# Side-chain swaps in an antibody Fv modelled against a fish pyrin domain protein

An arginine near the end of a helix is the most distinctive residue of this site, and in the starting model it is held between two aspartates, one from each antibody chain. The target is a pyrin domain-containing protein from Cyprinoidei, and the binder is an antibody Fv. All structures and binding changes described here are computed, and none is measured.

Target sequence: MAFVSEHLLAALDDLDTDKLKRFKWHLKNHYCVSSAALEKADAPDTVDLMRKRFGPEEAVKIMVEILRKMNQNHVAEQLEDKHKQGQAECSTTDPAPDGAESKPIEGKLSVQRNTNII

Starting design: VH: EVQLVESGGGVVQPGRSLRLSCAASGFTFSKFGMHWVRQAPGKGLEWVAVISKKGNLKYYADSVKGRFTISRDNSKSTLYLQMNNLRAEDTAVYYCARNLQDYGGDYIILGDPLDYWGQGTLVTVSS VL: QSVLTQPPSVSAAPGQKVTISCSGSSSNIGSMFVSWYQQLPGTAPKLLIYDDDERASGIPDRFSGSKSGTSATLGITGLQTGDEADYYCGTQDESSRSKVFGGGTKLTVL

Predicted structure:
Amino acid sequence: MAFVSEHLLAALDDLDTDKLKRFKWHLKNHYCVSSAALEKADAPDTVDLMRKRFGPEEAVKIMVEILRKMNQNHVAEQLEDKHKQGQAECSTTDPAPDGAESKPIEGKLSVQRNTNII
Amino acid sequence: EVQLVESGGGVVQPGRSLRLSCAASGFTFSKFGMHWVRQAPGKGLEWVAVISKKGNLKYYADSVKGRFTISRDNSKSTLYLQMNNLRAEDTAVYYCARNLQDYGGDYIILGDPLDYWGQGTLVTVSS
Amino acid sequence: QSVLTQPPSVSAAPGQKVTISCSGSSSNIGSMFVSWYQQLPGTAPKLLIYDDDERASGIPDRFSGSKSGTSATLGITGLQTGDEADYYCGTQDESSRSKVFGGGTKLTVL
């Protein structure tokens, strides 16, 4: 839970000023986030608005979707990977043996995943 | 004009089943997530379930998990609630309600307002 | 037991102002948008306010919403006898991953 906002912020921090403006445009026009709130929002403010509007789990899915629409597939993949790692840590209290699919992606600087193809 | 009309309520004994329907008109039903909300006589509102616009995602209140199933038929513009193993505490007026906004994907946003409601159908569970 | 706490009733005279509170926690009102609903006697609920302070279409500006910390407030000015109704706050609760409503407040206009 606490890590979701940090992962969302890290993704937006990888965007330059123009890309952040385009990201906010998607939020306003396709995801019902208030135009007045977004005009002055920096990256932390935008994360807070997304979490407030959508909740933590849906905010991640929506950010990934927008980033892919903007062709920021590497950022989208990084966010997905960090989120999966965070979920695996939270679910270790009584694990299914799992970890295989939730293993850290160390040794993999993912440039591409099959899900990142347009 | 947006209209939501619930049907299928009635009096049933504990342990029995009932299926509610909600007929939608006046809007493109397949573009909206839909909810069931109930209200016990003289009591407040209690959220029951939600289904995404395409029907791929569903969430339930803890009080009904495993007993109730929400579903929809977009070709008939109809929302359903299958209620199994009914209990006395399920006695309520059941409303269907529309999620305010269409999103770019098949999402459920629980914090969204419910902008249109039907008039409700009464379910009474008693021996 | 409602996750969100509202006073059971409030009353005021026509033309006056009333406020209705909705108290929650950091897992709901403190982190998520709040909506308000009006339920006139014998009718279905109607959306009044969403996103903490935005009026729904057709709702007069004498209805207002606000939020501070983990508490939300519905304000009604210029009270009319037609405002006599039950009022509910609603939001998402993160800890239970559910939609929650307050217990409701009955407004009586004397």
């Amino acid at each position: 839970m606490a890590f979701v906002s940090e992962h969302l912020l890290a993704a937006l921090d990888d965007l330059d000023t123009d890309k952040l403006k385009r990201f906010k445009w998607h939020l306003k026009n396709h995801y019902c986030v208030s135009s007045a709130a977004l005009e002055k929002a920096d990256a932390p403010d935008t994360v807070d608005l997304m979490r407030k509007r959508f909740g933590p789990e849906e905010a991640v899915k929506i950010m990934v979707e927008i980033l892919r629409k903007m062709n920021q597939n590497h950022v989208a993949e990084q966010l997905e990977d960090k989120h999966k790692q965070g979920q695996a840590e939270c679910s270790t209290t009584d694990p299914a043996p799992d970890g295989a699919e939730s293993k850290p992606i160390e040794g993999k600087l993912s440039v591409q995943r099959n899900t990142n193809i347009i | 004009e947006v209209q939501l009309v619930e049907s299928g309520g009635g009096v049933v004994q504990p342990g029995r089943s009932l299926r509610l329907s909600c007929a939608a008109s006046g809007f493109t039903f397949s573009k909206f997530g839909m909810h069931w909300v109930r209200q016990a006589p003289g009591k407040g509102l209690e959220w029951v379930a939600v289904i995404s616009k395409k029907g791929n995602l569903k969430y339930y209140a803890d009080s009904v998990k495993g007993r109730f199933t929400i579903s929809r038929d977009n070709s008939k513009s109809t929302l359903y609630l299958q209620m199994n193993n009914l209990r006395a505490e399920d006695t309520a007026v059941y409303y269907c309600a529309r999620n305010l906004q269409d999103y770019g994907g098949d999402y459920i946003i629980l914090g969204d307002p419910l902008d249109y409601w039907g008039q409700g159908t009464l379910v009474t569970v008693s021996s | 037991q409602s996750v969100l706490t509202q006073p059971p009733s409030v009353s005021a005279a026509p033309g006056q102002k009333v406020t209705i509170s909705c108290s929650g926690s950091s897992s709901n009102i403190g982190s998520m948008f709040v909506s308000w609903y009006q339920q006139l006697p014998g009718t279905a609920p109607k959306l009044l306010i969403y996103d903490d302070d935005e009026r729904a279409s057709g709702i007069p500006d004498r209805f207002s919403g606000s939020k501070s910390g983990t508490s939300a407030t519905l304000g009604i000015t210029g009270l009319q006898t037609g405002d006599e109704a039950d009022y509910y706050c609603g939001t998402q609760d993160e800890s239970s991953r559910s939609k929650v409503f307050g217990g409701g407040t009955k407004l009586t206009v004397l």

Numbering is sequential along each chain and follows no antibody scheme. Binder residues are labelled VH or VL, and unlabelled residues belong to the target.

The arginine, Arg53, pairs with VH Asp112 and VL Asp51 and lies in a basic stretch with Arg51 and Lys52. Beside it, CDR-H3 covers a largely nonpolar patch of Tyr31, Cys32, Phe54 and Ile62, while CDR-L3 reaches Glu57 and Glu58. Each round applies swaps to the working design, the best one so far.

## Round 1: VH I109K and D112N

The binder with VH I109K and D112N is predicted to underperform the starting design by a wide margin. Beforehand, VH Ile109 rests on Phe54 and Glu58, and VH Asp112 forms a salt bridge with Arg53. The variant cannot be placed reliably on the target. Burying a charge against Phe54 and neutralizing a partner of Arg53 are both plausible causes, and both swaps are discarded.

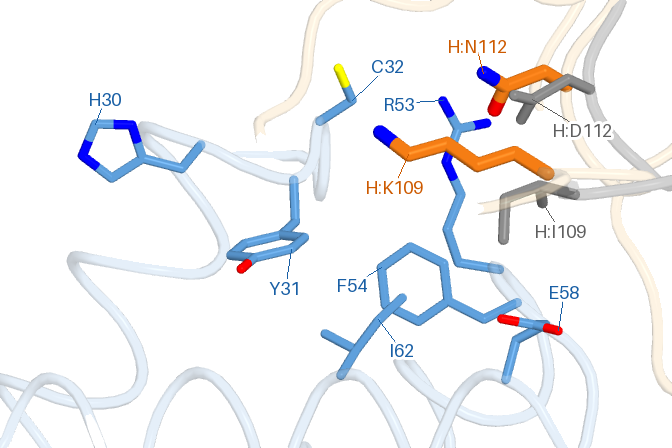
VH I109K and D112N overlaid on the earlier pose near Arg53, Phe54 and Glu58, with old side chains gray, new ones orange and target residues blue. Throughout, dashed lines are the polar contacts of just the one model drawn; a bond that most other predictions lack is treated as absent in the text.

## Round 2: VH I109Y and P113W, VL S31E

For the variant with VH I109Y, VH P113W and VL S31E, predicted binding is about the same. VH Tyr109 keeps Phe54 and trades Glu58 for Ile62, VH Trp113 lies against Arg53, which the proline only grazed, and VL Glu31 gains a salt bridge and a backbone hydrogen bond to Arg51. However, the pose shifts and VL Asp52 loses its salt bridge to Lys52. Gains and losses may cancel, and the working design is unchanged.

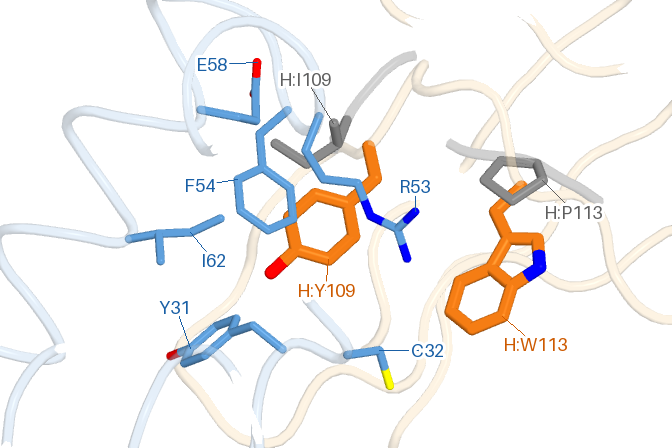
VH I109Y and P113W near Arg53, Phe54 and Ile62, with the old binder overlaid on the new pose.

## Round 3: VH G104D and VL D51E

In silico, affinity improves with VH G104D and VL D51E. Where the glycine scarcely reached His30, VH Asp104 packs against it and forms hydrogen bonds, one between the two backbones. VL Glu51 preserves the salt bridge to Arg53. VL Phe33 gains a backbone hydrogen bond with Lys52, which loses VL Asp52 but also escapes the like charge of VL Lys67. The grip on His30 is the likelier explanation, although neither swap is tested alone. Both enter the working design.

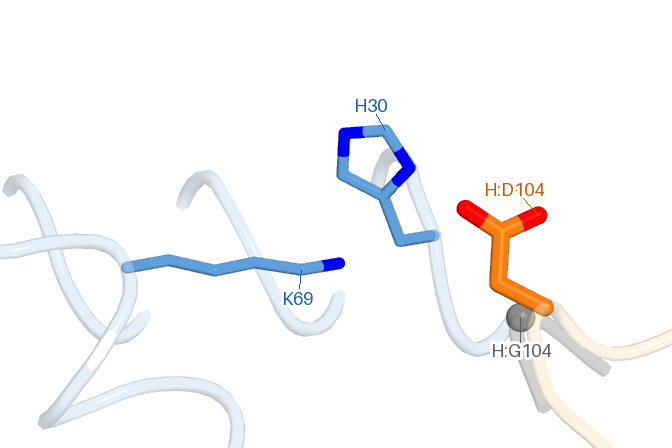
VH G104D beside His30 and Lys69, with the old binder overlaid on the new pose.

## Round 4: VL S31K

Incorporating VL S31K is expected to reduce affinity sharply. The serine sits at the fringe of Arg51 and Lys52, and with lysine there the model finds no dependable pose. Repulsion from this basic stretch is a reasonable inference, consistent with the glutamate tolerated here in round 2. The serine stays.

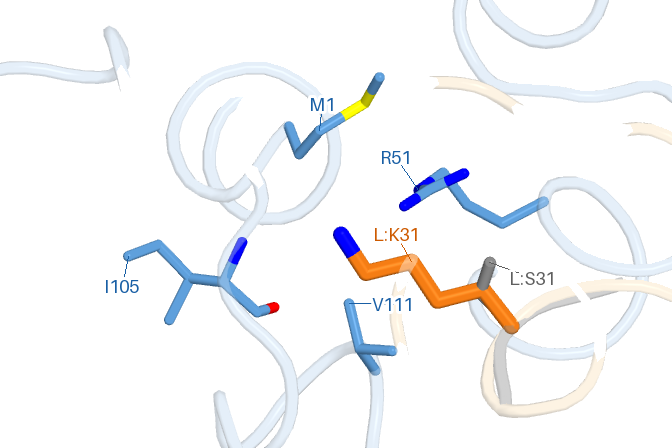
VL S31K overlaid on the earlier pose near Met1 and Arg51.

## Round 5: VL F33Y

The binder with VL F33Y matches the working design in predicted affinity. The ring still lies on Lys52 and Arg53, but contact with Leu49 and the backbone hydrogen bond to Lys52 disappear. In the shifted pose, CDR-H3 picks up packing on Tyr31, Cys32 and Lys61. Either aromatic ring seems to suit the long basic side chains, and the swap is not adopted.

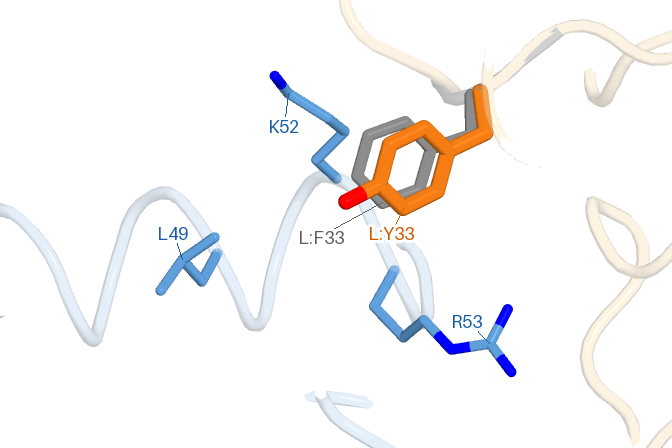
VL F33Y beside Leu49, Lys52 and Arg53.

## Round 6: VL S26H, M32E and R97K

With VL S26H, M32E and R97K, modelled binding is far worse. Originally, VL Ser26 has no lasting contact, VL Met32 covers Gly55, and VL Arg97 packs on Glu57 and pairs with Glu58. No trustworthy pose emerges for the variant. A carboxylate may be poorly accommodated against Gly55, and lysine may not reproduce the arginine's contacts, but the causes cannot be separated. None of the swaps is kept.

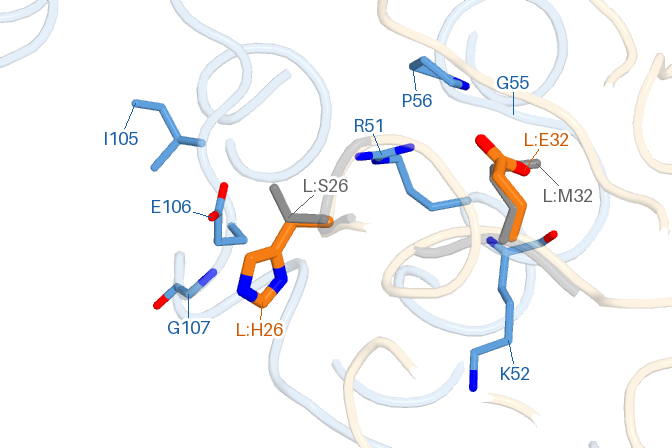
VL M32E and S26H overlaid on the earlier pose near Arg51, Lys52, Gly55 and Pro56.

## Round 7: VH I108F, VL S27G and E54N

Computed affinity declines steeply with VH I108F, VL S27G and VL E54N. VH Ile108 only brushes Glu58, and neither the other old residues nor any new ones touch the target consistently. Yet the pose moves, and Arg53 loses its salt bridge to VH Asp112 and a hydrogen bond from VH Tyr103. Local contacts do not explain this, although altered loop conformations might. All three swaps are dropped.

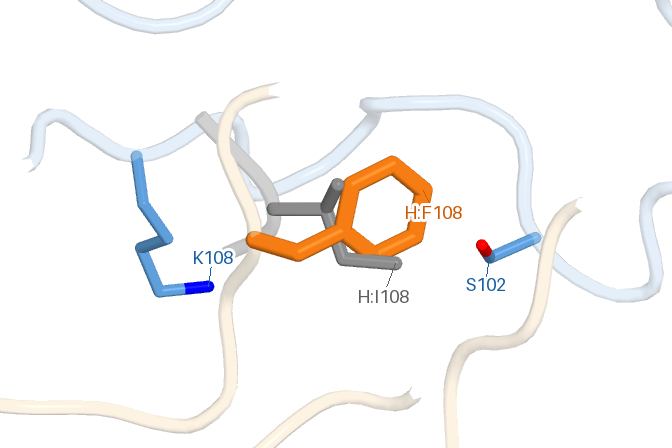
VH I108F with the target's Ser102 and Lys108, with the old binder overlaid on the new pose.

## Round 8: VH Y103I

Incorporating VH Y103I is predicted to boost affinity. The tyrosine packs on Tyr31 and Phe54 and hydrogen-bonds to Arg53, whereas the isoleucine settles on Tyr31 and Cys32. VH Asp104 now also reaches Tyr31, and VH Tyr107 reaches Lys61, while VL Phe33 loses its backbone bond to Lys52. The smaller, branched side chain probably lets the loop seat more closely, outweighing the lost hydrogen bonds. This swap joins the working design.

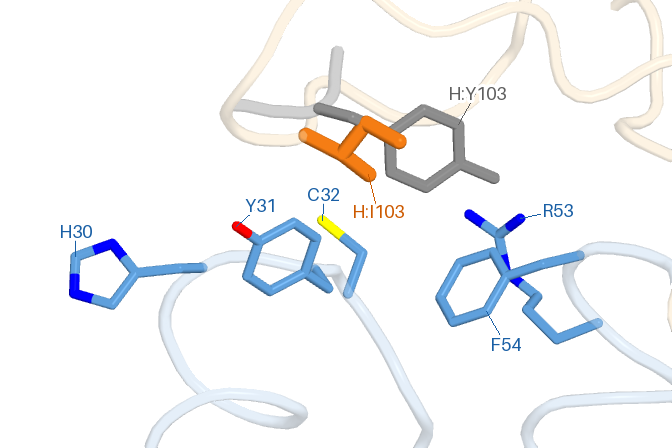
VH Y103I among His30, Tyr31, Cys32, Arg53 and Phe54.

## Round 9: VH G105E and Y107S

The binder with VH G105E and Y107S is predicted to underperform the working design. Unlike the glycine, VH Glu105 contacts Tyr31 and pairs with Lys69, but it also approaches the like-charged Glu65. As the pose shifts, VH Asp104 loses its own Lys69 salt bridge and its packing on Tyr31. VH Ser107 gives up the tyrosine's packing on Lys61 and Ile62 and its hydrogen bond to Glu65, merely grazing Arg113. The new ion pair thus seems only to replace an existing one while packing is lost. Neither swap is retained.

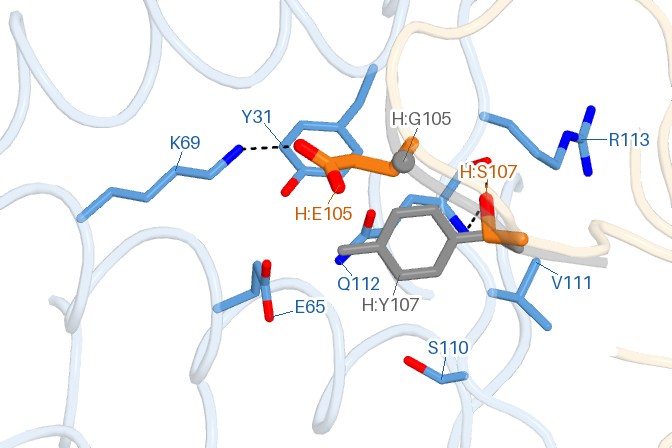
VH Y107S and G105E with Tyr31, Glu65, Lys69 and Arg113, with the old binder overlaid on the new pose.

## Round 10: VH D104H and D112E, VL F33Q

For the variant with VH D104H, VH D112E and VL F33Q, predicted binding is worse. VH His104 keeps the backbone bond to His30 and hydrogen-bonds to Glu65 and Lys69, but lacks the aspartate's salt bridge. VH Glu112 still pairs with Arg53, while VL Gln33 hardly meets Lys52 and Arg53. In the altered pose, VL Asp52 regains Lys52 and VL Arg97 loses its pairing with Glu58. The missing ring and the lost salt bridges are all candidate causes, and the working design stands.

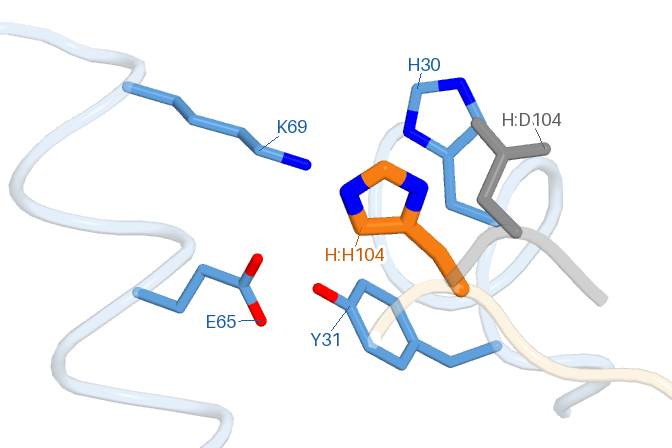
VH D104H beside His30, Tyr31, Glu65 and Lys69.

## Round 11: VL M32D and E94D

In silico, affinity falls far below that of the working design with VL M32D and E94D. VL Met32 covers Gly55, and VL Glu94 packs on Met1 and Pro56 while pairing with Arg51; the variant has no reliable pose. As in round 6, an acid at VL position 32 accompanies a large loss, though again not alone. The shorter VL Asp94 may also fall short of Arg51. Both swaps are rejected.

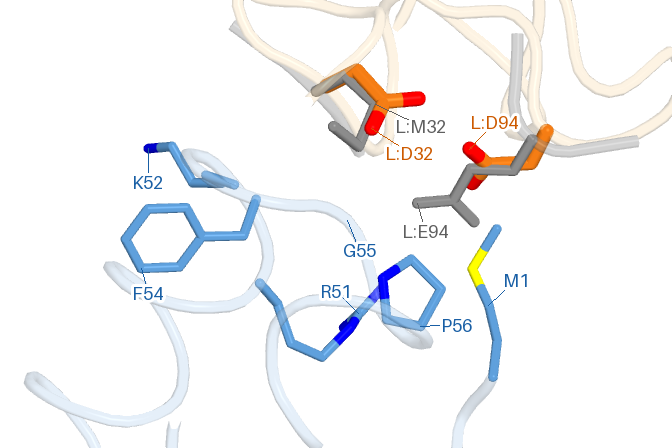
VL M32D and E94D overlaid on the earlier pose near Met1, Arg51, Gly55 and Pro56.

## Round 12: VL M32Y, E94L and R97H

Incorporating VL M32Y, E94L and R97H is expected to reduce affinity greatly. VL Tyr32 extends the packing from Gly55 to Pro56, but VL Leu94 retains only Met1, and VL His97 loses hold of Glu57 and Glu58. The pose shifts, and VH Gln101 leaves Cys32. Removing both CDR-L3 salt bridges, to Arg51 and Glu58, without a substitute may account for the decline. The set is not carried forward.

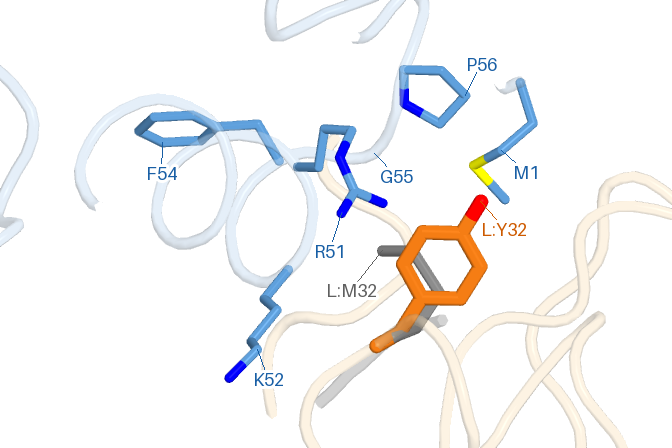
VL M32Y near Lys52, Gly55 and Pro56.

## Round 13: VL F33Y

The binder with VL F33Y, now tested alongside VH Ile103, again matches the working design in predicted affinity. Tyrosine covers Lys52 and Arg53 as phenylalanine does. A shift in pose gives VH Gln101 a hydrogen bond to Arg53, with no evident net benefit, so the phenylalanine stays.

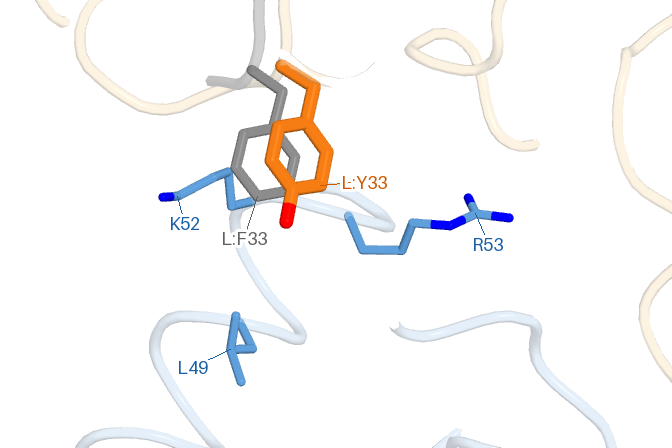
VL F33Y against Lys52 and Arg53, with Leu49 nearby.

## Round 14: VL Q92R

With VL Q92R, modelled binding is about the same. The glutamine only skims Phe54 and Gly55, whereas the arginine hydrogen-bonds to the Phe54 backbone and pairs with Glu58. Meanwhile, VL Arg97 loses its salt bridge to Glu58 and VL Glu94 loses its own to Arg51. This looks like an even exchange, and the working design is unchanged.

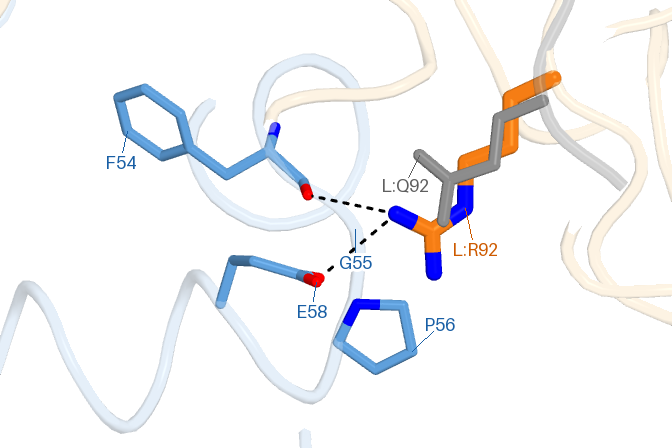
VL Q92R beside Phe54, Gly55, Pro56 and Glu58.

## Round 15: VL M32Y, F33Y and Q92R

Computed affinity improves with VL M32Y, F33Y and Q92R together. VL Tyr32 packs on Lys52 where the methionine covered Gly55, VL Tyr33 remains on Lys52 and Arg53, and VL Arg92 bonds to the Phe54 backbone. VL Asp52 recovers its salt bridge to Lys52, although VL Lys67 comes close again and VL Glu94 releases Arg51. Since F33Y and Q92R are each neutral alone, the gain may come from M32Y or from the combination, perhaps through two rings enclosing Lys52. M32Y is never isolated, and it belonged to a much weaker prediction in round 12. All three swaps are kept.

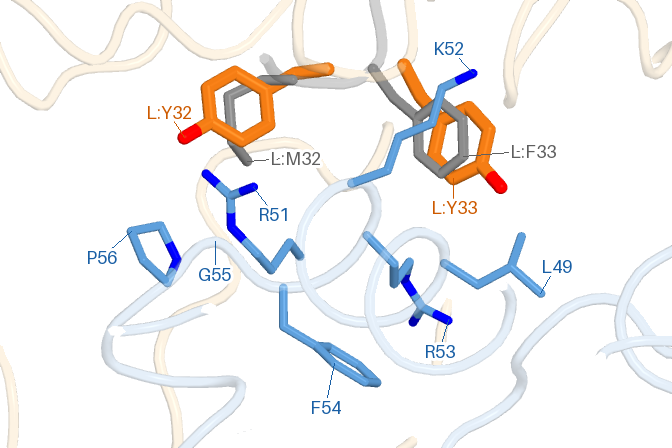
VL M32Y and F33Y around Lys52 and Arg53, with Phe54 and Gly55 nearby.

## The resulting design

The best design overall carries VH Y103I and G104D with VL M32Y, F33Y, D51E and Q92R. It is predicted to bind far better than the starting design, and its interface is modelled with confidence.

Final design: VH: EVQLVESGGGVVQPGRSLRLSCAASGFTFSKFGMHWVRQAPGKGLEWVAVISKKGNLKYYADSVKGRFTISRDNSKSTLYLQMNNLRAEDTAVYYCARNLQDIDGDYIILGDPLDYWGQGTLVTVSS VL: QSVLTQPPSVSAAPGQKVTISCSGSSSNIGSYYVSWYQQLPGTAPKLLIYEDDERASGIPDRFSGSKSGTSATLGITGLQTGDEADYYCGTRDESSRSKVFGGGTKLTVL

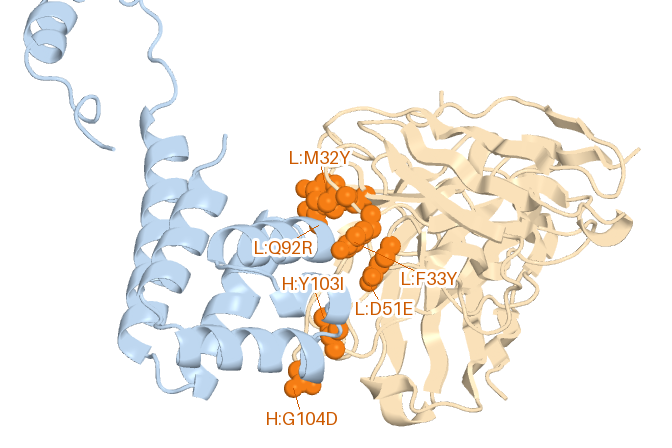
The whole final complex, with the target pale blue, the binder pale orange and side chains that differ from the start as orange spheres.

## What this target wants from a binder

In CDR-H3, the predictions favor a compact hydrophobic residue at VH 103 on Tyr31 and Cys32, next to VH Gln101, and an aspartate at VH 104 for His30 and Lys69. They also favor a tyrosine at VH 107 across Lys61, Ile62 and Glu65, a nonpolar or aromatic residue at VH 109 on Phe54, and an acid at VH 112 for Arg53.

In VL, the favored arrangement places aromatic rings at positions 32 and 33 against Lys52 and Arg53, an aspartate at 52 paired with Lys52, and an arginine at 92 on the Phe54 backbone.

The predictions argue most directly against lysine at VL 31. Less certainly, because these swaps come in groups, they disfavor acids at VL 32, lysine at VH 109, a neutral residue at VH 112, loss of the rings at VH 107 or VL 33, and removal of the charges at VL 94 and 97 together. Added contacts are not enough for a predicted gain, particularly when a new salt bridge displaces an existing one.